Engineer: The target is a bacterial 5-carboxymethyl-2-hydroxymuconate isomerase: MPNVTIYIPMEQMPCDQRLAELSSDCTKLCTRVLAAELDNVHVIFVDVRHGRGHPVFAEVQYRLETFRTPEVMNRFMEALEDAIARCTGLTARIRCFGYGASNIHARS

The starting binder is an antibody Fv: VH: QVQLVQSGAEVKKPGASVKVSCKAFGYTFTNYEIHWVRQAPGQGLEWVGWINPKTGDTNYAQKFQGRVTMTRDTSISTAYMELSRLRSDDTAVYYCARYKLDGDLFLIWGQGTMVTVSS VL: DIQMTQSPSSVSASVGDRVTIACRASESVSFFLNWYQQRPGKAPQLLIYAASLLESGVPSRFSGSGSGTDFTLTINSLQPEDFATYYCQQDRFDPPTFGGGTKLEIK

Predicted structure:
Amino acid sequence: MPNVTIYIPMEQMPCDQRLAELSSDCTKLCTRVLAAELDNVHVIFVDVRHGRGHPVFAEVQYRLETFRTPEVMNRFMEALEDAIARCTGLTARIRCFGYGASNIHARS
Amino acid sequence: QVQLVQSGAEVKKPGASVKVSCKAFGYTFTNYEIHWVRQAPGQGLEWVGWINPKTGDTNYAQKFQGRVTMTRDTSISTAYMELSRLRSDDTAVYYCARYKLDGDLFLIWGQGTMVTVSS
Amino acid sequence: DIQMTQSPSSVSASVGDRVTIACRASESVSFFLNWYQQRPGKAPQLLIYAASLLESGVPSRFSGSGSGTDFTLTINSLQPEDFATYYCQQDRFDPPTFGGGTKLEIK
Repeated sequence: MPNVTIYIPMEQMPCDQRLAELSSDCTKLCTRVLAAELDNVHVIFVDVRHGRGHPVFAEVQYRLETFRTPEVMNRFMEALEDAIARCTGLTARIRCFGYGASNIHARS
Repeated sequence: QVQLVQSGAEVKKPGASVKVSCKAFGYTFTNYEIHWVRQAPGQGLEWVGWINPKTGDTNYAQKFQGRVTMTRDTSISTAYMELSRLRSDDTAVYYCARYKLDGDLFLIWGQGTMVTVSS
Repeated sequence: DIQMTQSPSSVSASVGDRVTIACRASESVSFFLNWYQQRPGKAPQLLIYAASLLESGVPSRFSGSGSGTDFTLTINSLQPEDFATYYCQQDRFDPPTFGGGTKLEIK
């Protein structure tokens, strides 16, 4: 963690170069704002059929830390929304889910 | 405690080379980029380049391409910056800085190394 | 490379004053903007990251604002220890680049 998953409608999926830029921005948000170690950052993009709501959905799973305050998380979400809009031209719905370390079971 | 300790001041003539060292303490050296930033007397901060200590990969500011070499020795947790074909406008304090921090999100700076280039 | 322009280059002020320093990027750096304080003879120290988040131990009289290309550092009620040089720095793009600095002097 953090795990960043961005669901983008298939017909509006950006080219590989733009996705590489978005991936880089997401990675920097995780390392610069959330203080994540680079090796723990995971960013994936998922082609979807849009059903209802905002065209893009971004889901972030992160470990709770004392330095990851509501203010820090708000700044992170604000910057992530901006990065997605620049890459896709679309408005994203963003949800960040924090987990205590004892509630995370991980392999590899 | 996390700390970067640099080598001592150097005085060089134009055309010579200088190699500045930066020894890391208190963290896993290979996990974090080392950046080099310089400051001429009375002037602002100027980025020189970075090295990834794990891979040895480097990135240099265009101004320094062809004159700077950044290396490291992981066995002693030490990064190096070598600047060749020195000229008087290379006179500056040279800092190493750690780019990413656990707990303090951003840079830890070495104490600086004064490099003076004079005839 | 992203050019960072600071203004003013220097400012004279008294203890208790409010000071505002501007920083402009040549293209959008989103919220990837840091502020450093450098006291004479010392290495720079991080004050603010992600445009507005205070580094641990930094007094609340310091604040940062802005996004994209235009950013501001504000010091409310200057203290004697605040007379130093201040630098902005973007870290969205490699290479990270610094503004030219703003020297804050005692009036």

How does it sit?

Analyst: Every structure and effect on binding here is predicted, none measured. Numbering runs sequentially along each chain, without an antibody scheme.

VL lies against target helices. VL F31 rests on R75, E78 and A79, VL F32 on K28 and L29, and VL L53 on E71, V72 and R75. VL D91 and R92 form salt bridges with target R32 and D25, respectively. VH Y99 and F106 also lean on R32, while VH K54 pairs with target D39 and VH L105 covers A35 in a target loop.

Engineer: Taking that as the reference, what does VL L53F do?

Analyst: Computed binding goes down. Leucine in CDR-L2 fits against target E71, V72 and R75, and a larger, rigid ring may fit less well. The mutant has no reliable pose to confirm that.

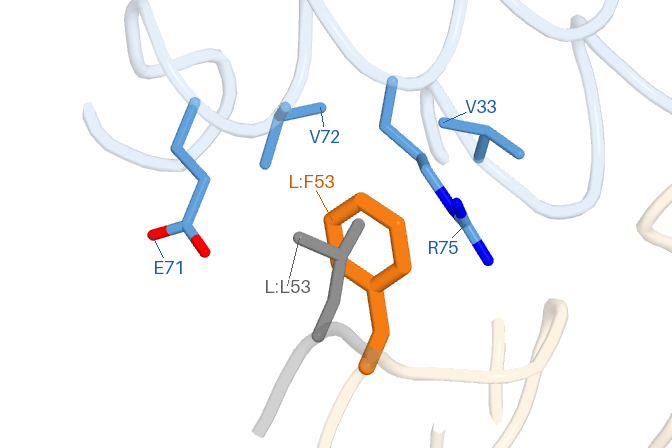
VL L53F, with the old side chain in gray, the new one in orange, and target V33, E71, V72 and R75 in blue. In every panel, a dashed line is a polar contact in that particular model; the description keeps to bonds found in a majority of the models.

Engineer: What about VL Y49D+S52Y+F93Q?

Analyst: It comes out behind in the prediction. In the reference, VL S52 hydrogen-bonds to target R75, framework VL Y49 grazes R32, V33 and V72, and VL F93 brushes K28. Losing serine's bond could matter, but the mutant's placement is uncertain and no replacement can be singled out.

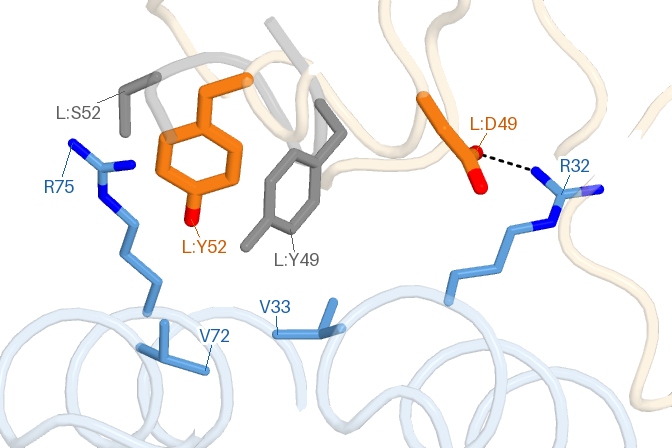
VL Y49D+S52Y beside target R32, V33, V72 and R75.

Engineer: And VH Y99Q + VL R92W?

Analyst: Predicted binding drops. The replacements remove a CDR-H3 ring lying on target R32 and a CDR-L3 charge paired with target D25. Either loss might hurt, though the new contacts cannot be modelled with confidence.

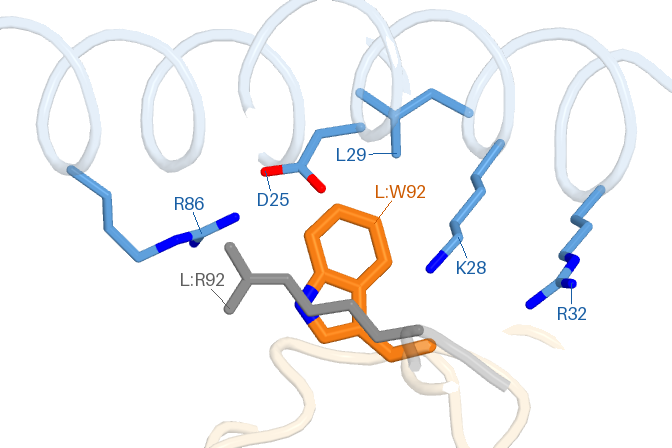
VL R92W with target D25, K28, L29, R32 and R86.

Engineer: How does VL F31K fare?

Analyst: Computed binding falls sharply. This CDR-L1 phenylalanine covers target R75, E78 and A79. No dependable pose emerges with lysine, which plausibly suffers from lacking a flat face and bringing positive charge near R75.

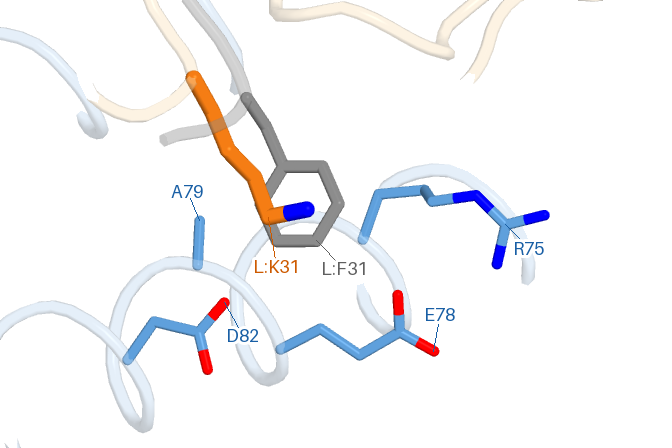
VL F31K near target R75, E78, A79 and D82.

Engineer: What about VH F106K + VL F31Y?

Analyst: It comes out ahead in the prediction and becomes the reference. VL Y31 keeps the ring against target R75, E78 and A79, adding a hydroxyl that may suit this polar surface. VH K106 gives up phenylalanine's contact with target R32 and finds no lasting partner. These contacts don't explain the gain or show which replacement supplies it.

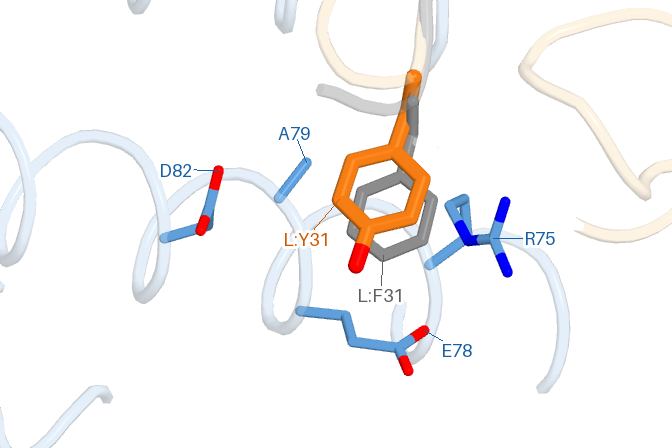
VL F31Y near target R75, E78, A79 and D82.

Engineer: And VH G103I + VL L53V+D91S?

Analyst: That mutant lands far behind in the prediction. In the reference, VL D91 lies against target R32 with a backbone hydrogen bond, VL L53 meets E71, V72 and R75, and VH G103 has no stable contact. Valine shortens the reach, serine removes a charge, and isoleucine may restrict CDR-H3. Without a trustworthy pose, all remain possible causes.

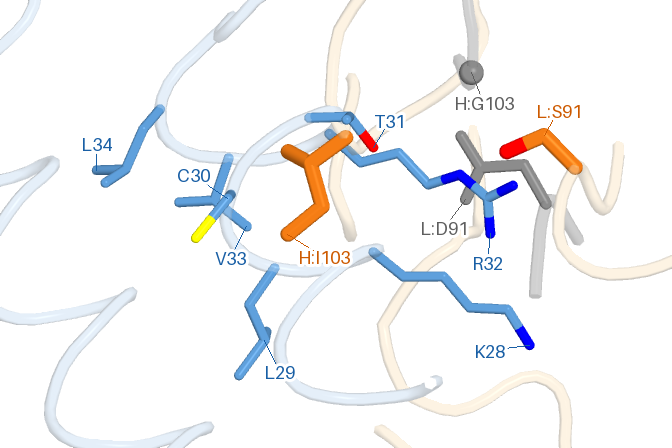
VH G103I + VL D91S laid onto the reference pose, with target residues K28 through L34.

Engineer: What happens with VH D104F + VL S30D+A50S?

Analyst: Computed binding goes down, despite added contacts. VH F104 reaches target A35, where aspartate had no steady partner, VH D102 meets L38, and VL Y31 hydrogen-bonds to D82. VL S50 holds target R75 as alanine did. VL S30 only skimmed target D82 and R86, whereas aspartate pairs with R86 but sits near the negative D82. That repulsion may offset the gains.

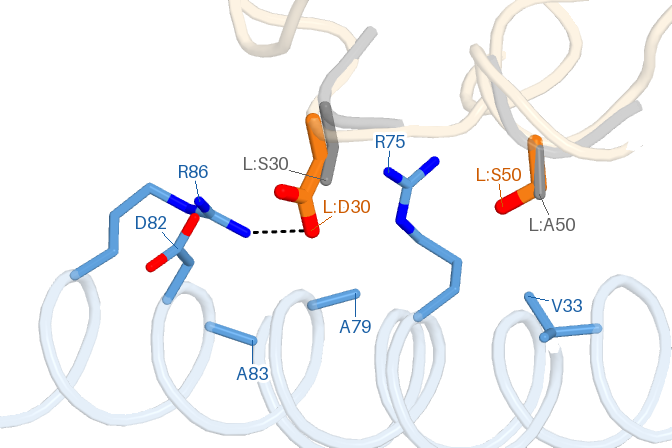
VL S30D+A50S with target R75, A79, D82 and R86.

Engineer: And VL A51W?

Analyst: It falls behind in the prediction. Alanine has no consistent contact, while tryptophan presses on target R75. Meanwhile VL A50 loses its backbone hydrogen bond to R75, and VL Y31 shifts from R75 to target D82. The bulky ring seems to displace more useful neighbours.

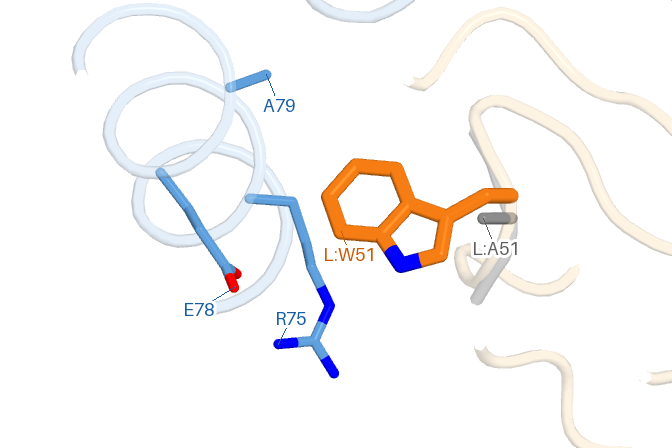
VL A51W beside target R75, E78 and A79.

Engineer: How about VL F32T+L53F?

Analyst: Computed binding drops steeply, and no convincing pose remains. Threonine probably cannot cover target K28 and L29 as VL F32 does. L53F was already unfavorable alone, so F32T may add to the damage, although the reference has changed since then.

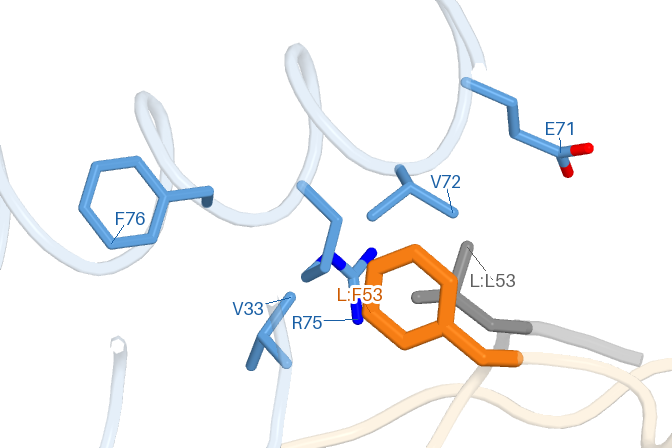
VL L53F laid onto the reference pose, with target V33, E71, V72, R75 and F76.

Engineer: What does VH D102G do?

Analyst: Computed binding goes up, making this the reference. The CDR-H3 aspartate lightly touches target A36 and E37, while glycine just grazes A35. The likely benefit is removing a negative charge near E37, perhaps helped by a freer backbone.

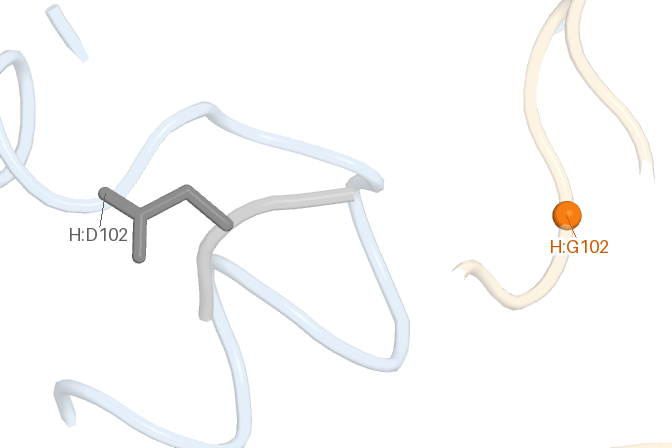
VH D102G, with the old binder laid onto the new pose and no target residue near enough to draw.

Engineer: And VH K100F+L101G + VL F93K?

Analyst: This mutant moves ahead in the prediction and is carried forward as the reference. VH position 100 trades lysine on target A35 for a ring on R32, a pairing that can favor arginine's flat, charged group. VH position 101 shifts its faint contacts from target R32 and A35 to T31, A35 and A36, and VL position 93 still only brushes K28. Elsewhere, VL F32 gains target D25, and the backbone hydrogen bond of VL D91 moves from R32 to K28. The ring is a plausible contributor, but no mutant isolates it.

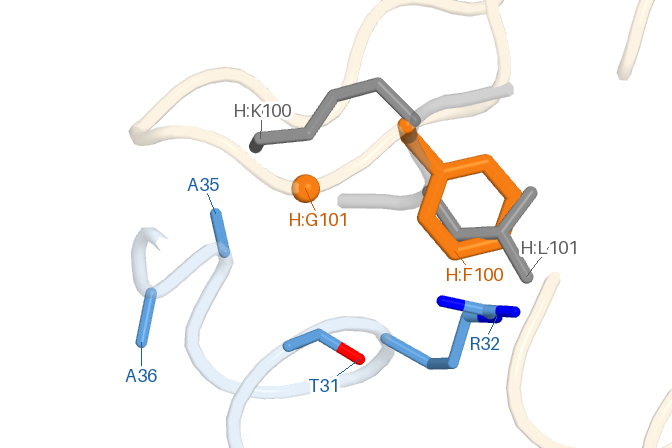
VH K100F+L101G with target T31, R32, A35 and A36, the old binder laid onto the new pose.

Engineer: What about VL Y31F+S52T+D94E?

Analyst: Predicted binding goes down. VL F31 covers the same residues as tyrosine, and VL T52 keeps the hydrogen bond to target R75 while adding packing. VL E94, however, loses aspartate's salt bridge to target K28. The longer acid may be misplaced, though the other replacements could contribute.

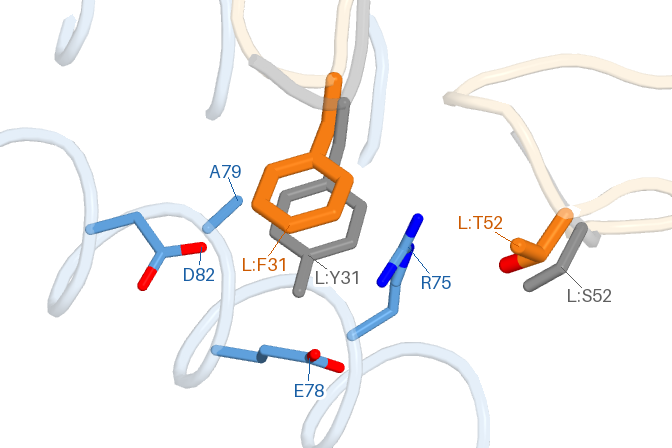
VL Y31F+S52T near target R75, E78, A79 and D82.

Engineer: How does VH G102W + VL S52H fare?

Analyst: It comes out far behind in the prediction. Tryptophan lies on target E37, where glycine only skimmed the loop. Histidine rests on target R75 without serine's hydrogen bond, and VL A50 loses its bond there too, while VL Y31 gains contact with D82. Added bulk apparently fails to repay those lost bonds, but either site could be responsible.

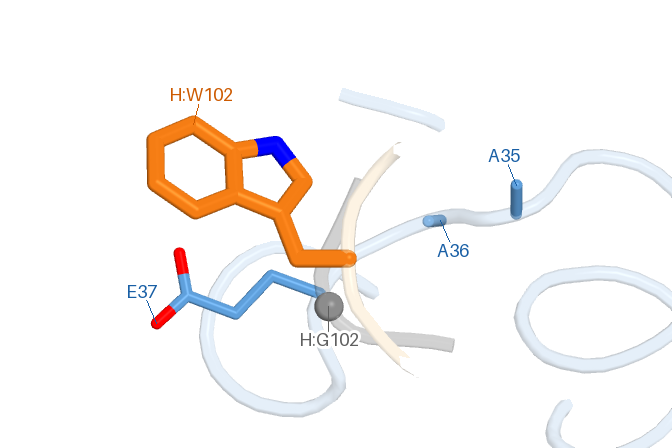
VH G102W beside target A35, A36 and E37.

Engineer: And VH F100Y + VL F32R?

Analyst: Computed binding plunges, with no credible pose. In the reference, VH F100 sits on target R32 and VL F32 spans D25, K28 and L29. Arginine would put positive charge beside K28 and the nonpolar L29, which looks harsher than tyrosine's added hydroxyl, but the effects aren't separated.

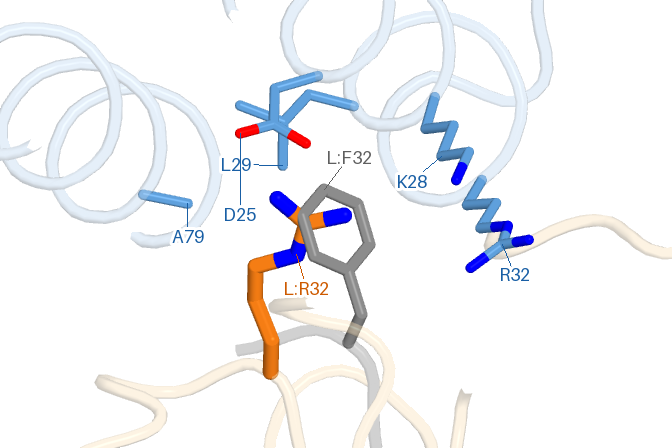
VL F32R with target D25, K28, L29, R32 and A79.

Engineer: What does VL R92K do?

Analyst: It trails the reference in the prediction. Lysine keeps the salt bridge to target D25, but loses the backbone hydrogen bond to K28 and sits near the positive R86. VL F32 also loses contact with D25. Arginine's shape seems to matter along with its charge.

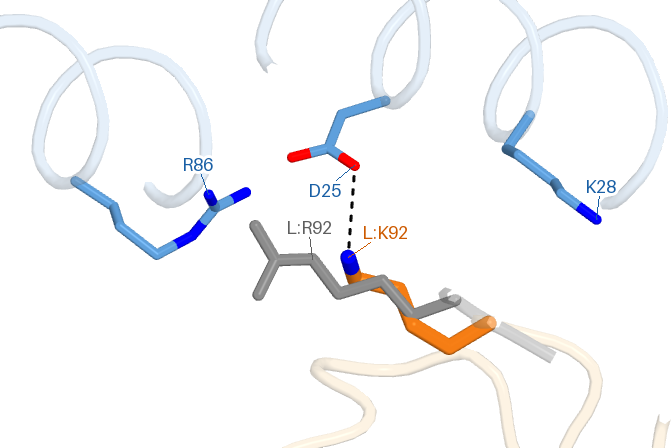
VL R92K near target D25, K28 and R86.

Engineer: Which design ranks highest overall?

Analyst: The one carrying VH K100F+L101G+D102G+F106K + VL F31Y+F93K, which has a confidently modelled interface and comes out far ahead of the start in the prediction: VH: QVQLVQSGAEVKKPGASVKVSCKAFGYTFTNYEIHWVRQAPGQGLEWVGWINPKTGDTNYAQKFQGRVTMTRDTSISTAYMELSRLRSDDTAVYYCARYFGGGDLKLIWGQGTMVTVSS VL: DIQMTQSPSSVSASVGDRVTIACRASESVSYFLNWYQQRPGKAPQLLIYAASLLESGVPSRFSGSGSGTDFTLTINSLQPEDFATYYCQQDRKDPPTFGGGTKLEIK

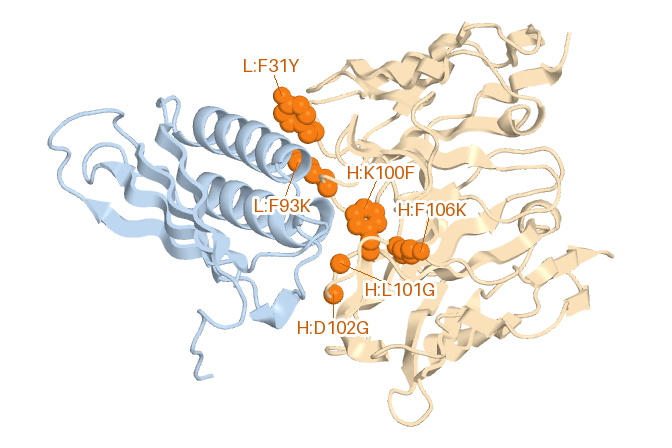
The whole final complex, target in pale blue and binder in pale orange, with side chains that differ from the start as orange spheres.

Engineer: What does this target want from a binder?

Analyst: The predictions favor rings at VL 31 and 32 against the target helices, with leucine at VL 53 and the small VL A50 and S52 hydrogen-bonding to target R75. Target R32 takes the rings of VH Y99 and F100 and the acids VH E33 and VL D91. Further charge pairs join VL R92 to target D25, VL D94 to K28, and VH K54 to D39. Beside the target loop, they favor glycines at VH 101 to 103, with the VH G103 backbone bonding to A35 and VH L105 resting on it.

They disfavor extra bulk around target R75, a positive side chain in place of either VL ring, and probably acids near target E37 or D82. Several of these preferences rest on combined replacements, and even a swap that keeps the charge can lower computed binding.